# An antibody Fv against the outer membrane fibronectin-binding protein of Enterobacterales

Target, the outer membrane fibronectin-binding protein: MSRNRYCIFICAFIGALFLSACQNKDALTAAQIAALKQQGFQQTDEGWLFGISEKVLFGNNQFHLRPEGEAKLKQLANVLSKIGIRHARLDGHTDNYGEINYNNKLSLKRANTVADALTQGGMQRTNLTTRGLGSSQPIADNRSSKGRAENRRVAIVITTP

Starting Fv, with each chain numbered sequentially: VH: QVQLKQSGPGLVQPSQSLSITCTVSGFSLTSHAVHWVRQSPGKGLEWLGLIDSEVGAAYSPAFISRLSISEDNSKSQVFFKMNSLQADDTAIYFCARDEIVLMGKFLDYWGQGTSVTVSS VL: DIVMTQSQKFMSTTVGDRVSITCKASQNVDDAVAWYQQKPGQSPKLLIYSASSRYTGVPDRFTGSGSGTDFTLTISNMQSEDLADYFCQQGEGTGLLTFGGGTKLEIK

Every structure and binding outcome here was predicted from a model of the interface, and none was measured.

## Around target Tyr102 and Asp95

The first mutant combined heavy-chain Leu50Trp and Ala57Trp, and the predicted effect on binding was strongly negative. In CDR-H2, Leu50 had rested against target Tyr102, while Ala57 only grazed target Glu99 and Tyr102. The mutant could not be placed reliably on the target, so its contacts were unknown. Two indole rings may have been too bulky beside this helix.

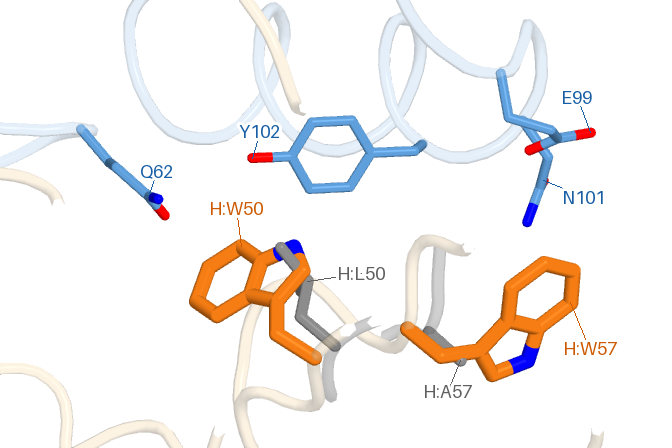
Heavy-chain Leu50Trp and Ala57Trp near target Glu99 and Tyr102, with old side chains gray, new ones orange and target residues blue. Throughout, dashed lines are the polar contacts of just the one model drawn; some don't hold up in repeat predictions, and the text doesn't count them.

Predicted affinity was severely compromised by heavy-chain Asp52Leu and Met103Tyr with light-chain Thr94Lys. Both heavy-chain residues had made only glancing contacts. Light-chain Thr94, however, had packed against target Thr94 and hydrogen-bonded to target Asp95 and the Gly98 backbone. No dependable complex emerged. A long lysine probably could not reproduce threonine's short-range bonds, although the other substitutions may have contributed.

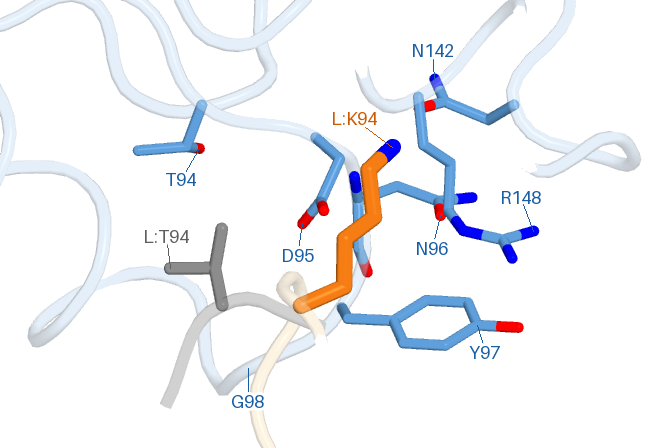
Overlay showing light-chain Thr94Lys near target Thr94, Asp95 and Gly98.

Much weaker binding was computed for heavy-chain Ala58Trp with Phe106Ser. Ala58 had set its methyl group against target Tyr102, whereas Phe106 scarcely reached target Asn60. The new arrangement was uncertain, but crowding was a plausible cause, since a site that suits alanine often cannot hold tryptophan.

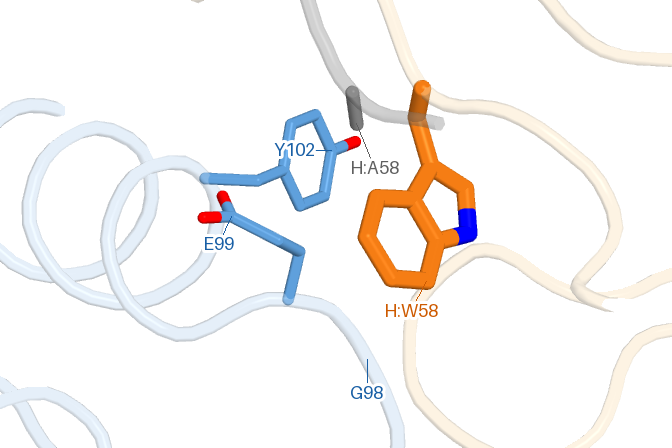
Heavy-chain Ala58Trp beside target Gly98, Glu99 and Tyr102.

With light-chain Glu92Asp and Gly95Pro, modelled binding strength seemed far lower than for the working design. In CDR-L3, Glu92 had formed salt bridges with target Arg148 and Arg152 despite the nearby negative charge of target Asp95, and Gly95 had brushed target Tyr102. The mutant had no trustworthy placement. Aspartate keeps the charge but shortens the reach, and proline restricts the backbone, so either could have disturbed the loop.

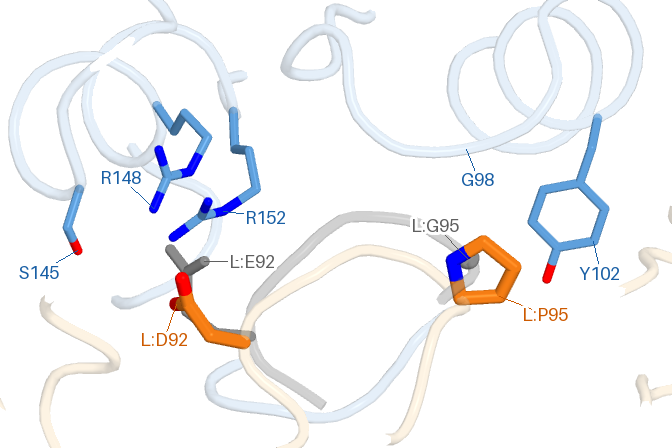
Light-chain Glu92Asp and Gly95Pro with target Tyr102, Arg148 and Arg152.

## The target loop around Phe63

The mutant carrying heavy-chain Val55Asn and Ile100His with light-chain Asp30Gly was predicted to bind much less strongly than the working design. Val55 had nestled among target Phe63, Tyr102, Lys105 and Leu106. Ile100 had lain against target Phe63 and His64, and Asp30 had paired with target Lys55. Making two hydrophobic contacts polar while deleting a salt bridge could explain why no convincing complex formed.

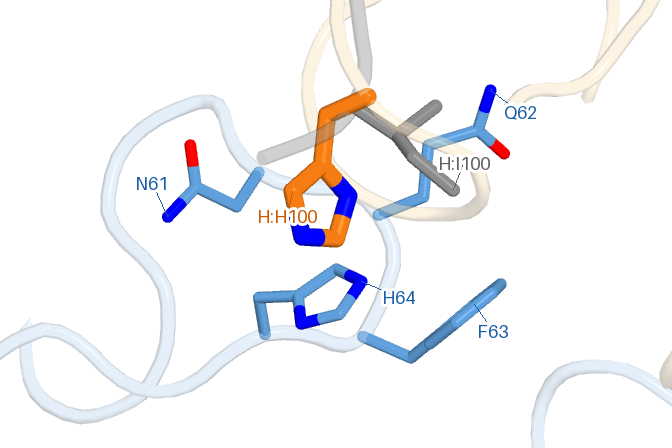
Overlay showing heavy-chain Ile100His near target Phe63 and His64.

Heavy-chain Met103Gln with Phe106Gly was predicted to stabilize binding. In CDR-H3, Met103 had only skimmed target Asn60 and Asn61, whereas the glutamine packed against target Arg66. Gly106 made no lasting contact. The hydrogen bond from heavy-chain Asp98 to target Gln62 disappeared, as did the packing of light-chain Ile2 on target Tyr97. The gain could have come from the new contact or from a loop freed of a bulky ring. Both substitutions entered the working design.

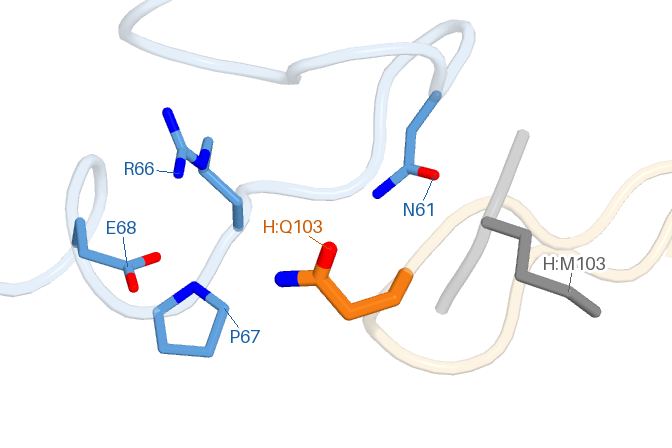
Overlay showing heavy-chain Met103Gln near target Asn61 and Arg66.

## CDR-H2 and the target helices

The computed effect of heavy-chain Leu50Tyr and Ala58Ile on binding was sharply negative. Both original residues had packed against target Tyr102, and their larger replacements left the complex unresolved. This again suggested limited room around that ring, although neither position was tested alone.

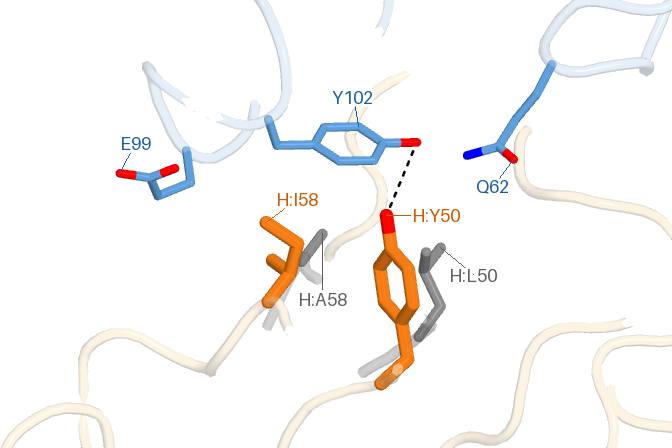
Heavy-chain Leu50Tyr and Ala58Ile with target Gln62, Glu99 and Tyr102.

For heavy-chain Gly56Ser with light-chain Glu92Gly, expected affinity was badly compromised. Gly56 had hardly touched target Tyr102, while Glu92 had bridged target Arg148 and Arg152. No reliable structure was obtained. Losing the carboxylate between two arginines was the simplest explanation, though serine might also have strained CDR-H2.

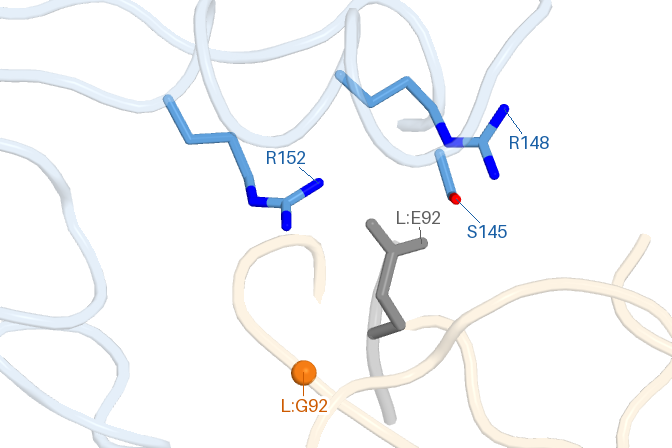
Overlay showing light-chain Glu92Gly near target Arg148 and Arg152.

Essentially unaltered binding was computed for heavy-chain Glu54Asn and Tyr59Asn with light-chain Asp31Glu. Heavy-chain position 54 traded a salt bridge with target Lys109 for packing against target Phe63, and position 59 largely withdrew from target Glu99. Light-chain position 31 lost its bonds to target Lys55 and Asn60, and light-chain Asp30 also let go of that lysine. Meanwhile, light-chain Ile2 regained target Tyr97. Either the new packing compensated or these salt bridges were worth little, as is common when water competes for the charges. The mutant was not kept.

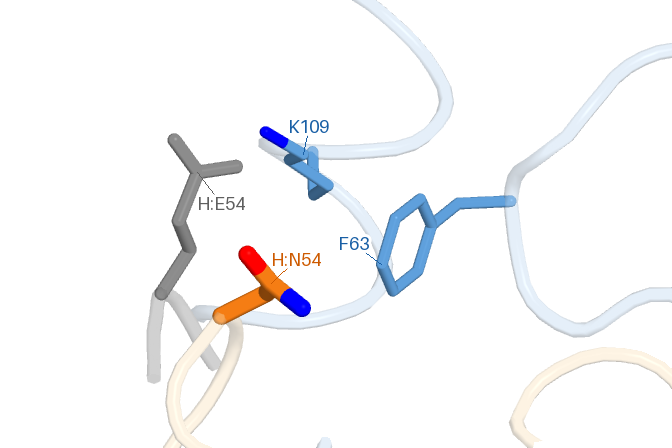
Heavy-chain Glu54Asn with target Phe63 and Lys109.

Predicted binding strength for heavy-chain Leu50Val with Ile100Val seemed level with the working design. Val50 barely reached target Tyr102, Val100 preserved the contact with target His64, and light-chain Glu92 added a backbone hydrogen bond with target Arg152. Position 50 thus appeared to tolerate a smaller aliphatic side chain. The working design stayed as it was.

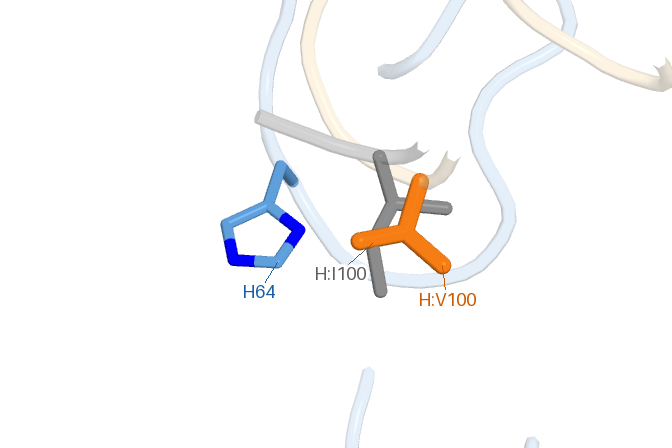
Heavy-chain Ile100Val beside target His64.

## The light-chain hydrogen bonds and the hydrophobic patch

The mutant with heavy-chain Gln103Asp and light-chain Thr94Leu was expected to bind far less strongly than the working design. Gln103 had leaned on target Arg66, and light-chain Thr94 had made two hydrogen bonds with target Asp95. An aspartate near an arginine might look attractive, yet no credible complex resulted. Leucine, like the earlier lysine, lacks threonine's hydroxyl, which may have mattered more.

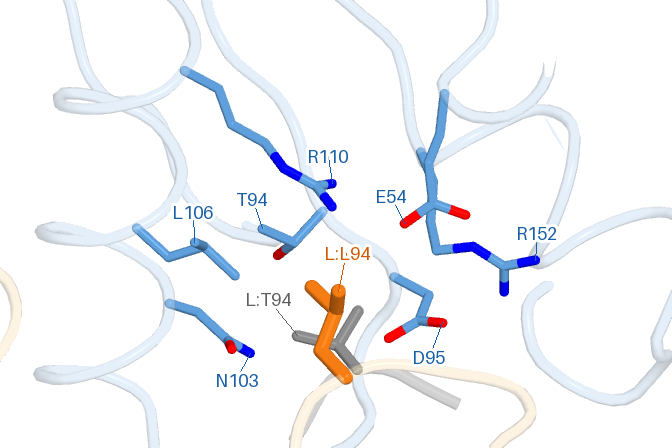
Light-chain Thr94Leu among target Thr94, Asp95, Leu106 and Arg152.

Heavy-chain Asp52Val with Val55Gln was modelled as highly destabilizing for binding. In the working design, Asp52 lay against target Phe63, and Val55 occupied the patch formed by target Phe63, Tyr102, Lys105 and Leu106. The mutant's position on the target was uncertain. As with asparagine earlier, a polar amide at position 55 probably suited this largely nonpolar surface poorly, though the loss of Asp52 could also have counted.

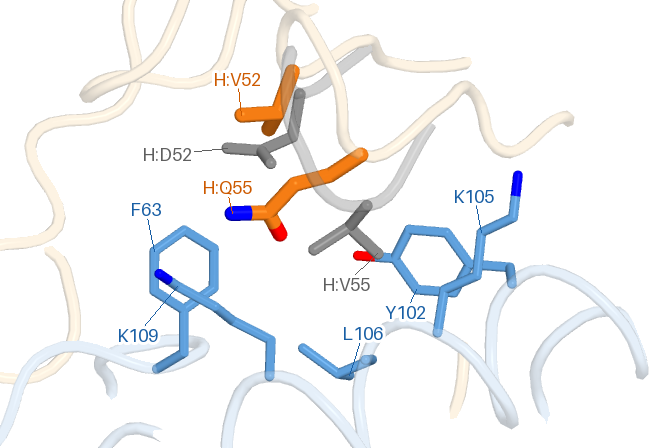
Overlay showing heavy-chain Asp52Val and Val55Gln near target Phe63, Tyr102 and Leu106.

Heavy-chain Gln103Phe with light-chain Gln27Lys had a large negative effect on predicted binding. Gln103 had contacted target Arg66, and Gln27 in CDR-L1 had hydrogen-bonded to target Arg148. Lysine would bring a positive charge toward Arg148, so repulsion was plausible. With no dependable structure or single substitution, the phenylalanine's share remained unknown.

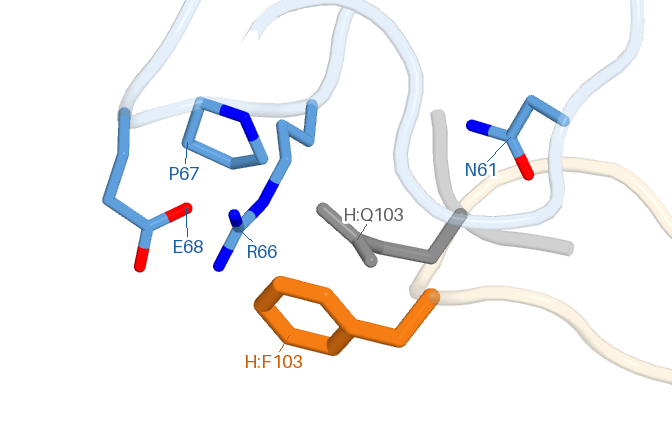
Overlay showing heavy-chain Gln103Phe near target Asn61 and Arg66.

## CDR-H3 and the target loop around Gly59

Predicted affinity was greatly improved by heavy-chain Asp98Leu, Gln103Met and Gly104Arg. Asp98 and Gly104 had only brushed target Gln62 and Asn61, respectively, and neither replacement held a steady contact. Where Gln103 had met target Arg66, the restored methionine packed against target Glu54, Phe58, Gly59 and Gln62, and its backbone hydrogen-bonded to that of Gly59.

Heavy-chain Ile100 also shifted from target His64 to Asn60 and Asn61, heavy-chain Glu54 gained contact with target Phe63, and the light chain loosened its hold on target Lys55. Because Met103 had contributed so little contact in the starting design, the surrounding substitutions probably reshaped CDR-H3 and let its flexible, nonpolar side chain settle onto the target. All three substitutions were carried forward.

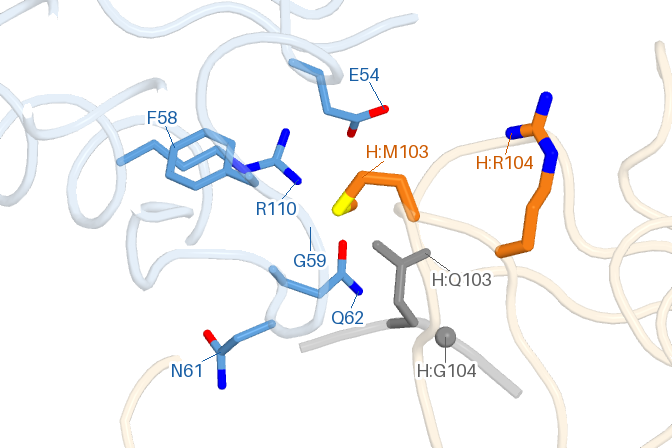
Overlay showing heavy-chain Gln103Met and Gly104Arg near target Glu54, Phe58, Gly59 and Gln62.

Far weaker binding was computed for heavy-chain Ile100Pro with light-chain Asn28Arg and Leu96Ile. Ile100 had lain along target Asn60, Asn61 and Gln62. Asn28 had hydrogen-bonded to target Ser145 and Arg148, and Leu96 had just reached target Gly98. The mutant could not be positioned with confidence. Proline may have distorted CDR-H3, or the new arginine may have been repelled by target Arg148.

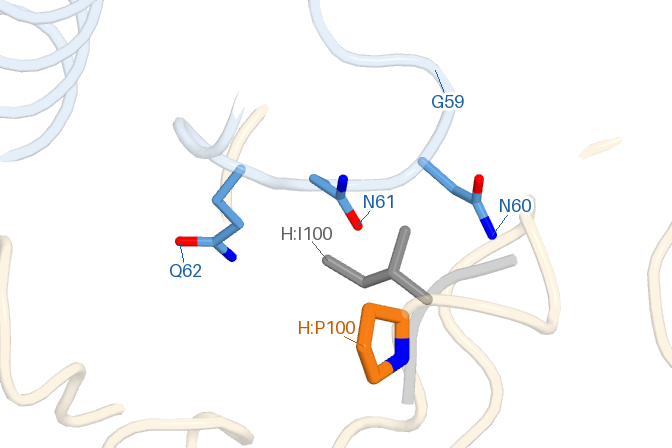
Heavy-chain Ile100Pro beside target Asn60, Asn61 and Gln62.

With heavy-chain Ile100Tyr and Val101Asn plus light-chain Leu96Arg, modelled binding strength seemed much lower than for the working design. Tyr100 only grazed the three target residues that isoleucine had packed against, and position 101 remained marginal. Heavy-chain Leu102 lost its backbone bond to target Gly59, heavy-chain Met103 left target Glu54 and Phe58, and heavy-chain Arg104 approached the like charge of target Arg152. Light-chain Arg96, Asp1 and Ile2 made new contacts with target Tyr97, but these apparently could not offset the loosening of CDR-H3.

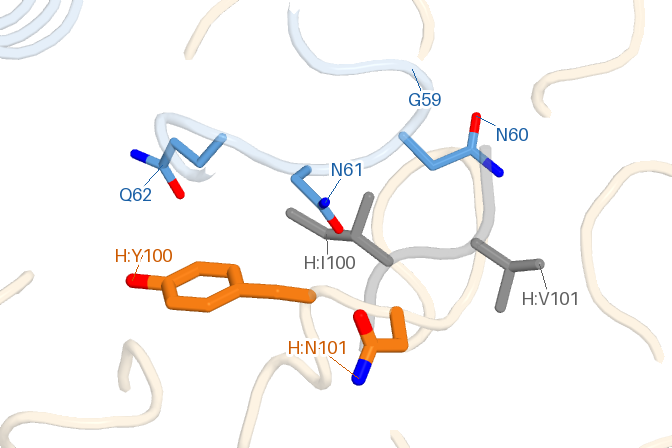
Heavy-chain Ile100Tyr and Val101Asn along target Gly59 to Gln62.

## Beside target Gly98 and Glu99

Heavy-chain Gly56Glu with light-chain Gly95Asp was predicted to destabilize binding. Both glycines had lightly touched target Tyr102. Glu56 formed a salt bridge with target Lys105 but sat near the negative charge of target Glu99. The new light-chain Asp95 hydrogen-bonded to the target backbone at Gly98 and Glu99 and packed against target Gly98 and Tyr102, while light-chain Thr94 lost its backbone bond to target Gly98. That loss, the repulsion and the cost of stripping water from two carboxylates may have outweighed the added contacts. Neither substitution was kept.

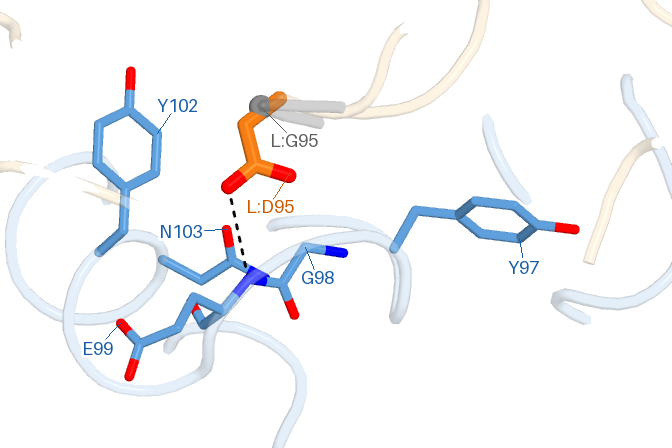
Light-chain Gly95Asp near target Gly98, Glu99 and Tyr102.

## The whole interface

The best design overall was the one produced by heavy-chain Asp98Leu, Gln103Met and Gly104Arg: VH: QVQLKQSGPGLVQPSQSLSITCTVSGFSLTSHAVHWVRQSPGKGLEWLGLIDSEVGAAYSPAFISRLSISEDNSKSQVFFKMNSLQADDTAIYFCARLEIVLMRKGLDYWGQGTSVTVSS VL: DIVMTQSQKFMSTTVGDRVSITCKASQNVDDAVAWYQQKPGQSPKLLIYSASSRYTGVPDRFTGSGSGTDFTLTISNMQSEDLADYFCQQGEGTGLLTFGGGTKLEIK

Its interface was modelled with confidence, and it was predicted to bind far better than the starting Fv. Since position 103 had returned to methionine, it differed from the start only by heavy-chain Asp98Leu, Gly104Arg and Phe106Gly. None of these held a steady target contact, which suggested that they acted through the shape of the loop.

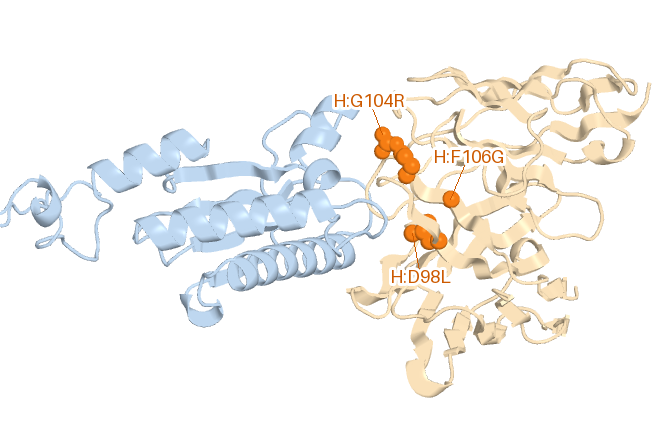
The final complex, with the target pale blue, the binder pale orange and side chains that differ from the start as orange spheres.

On the heavy chain, the predictions favored methionine at 103 against target Phe58 and its neighbours, with the backbones of positions 102 and 103 bonded to target Gly59. They also favored a branched aliphatic residue at 100, valine at 55 in the hydrophobic patch, and modest side chains beside target Tyr102: leucine or valine at 50 and alanine at 58. On the light chain, they favored glutamate at 92 for target Arg148 and Arg152, threonine at 94 for target Asp95 and Gly98, and neutral amides at 27 and 28. Salt bridges to target Lys55 and Lys109 appeared more dispensable.

The predictions argued against bulk around target Tyr102, polar residues at heavy-chain 55, rings at heavy-chain 100, positive charge near target Arg148 and added acids near target Glu99. Because every mutant carried several substitutions, each of these preferences remained an inference.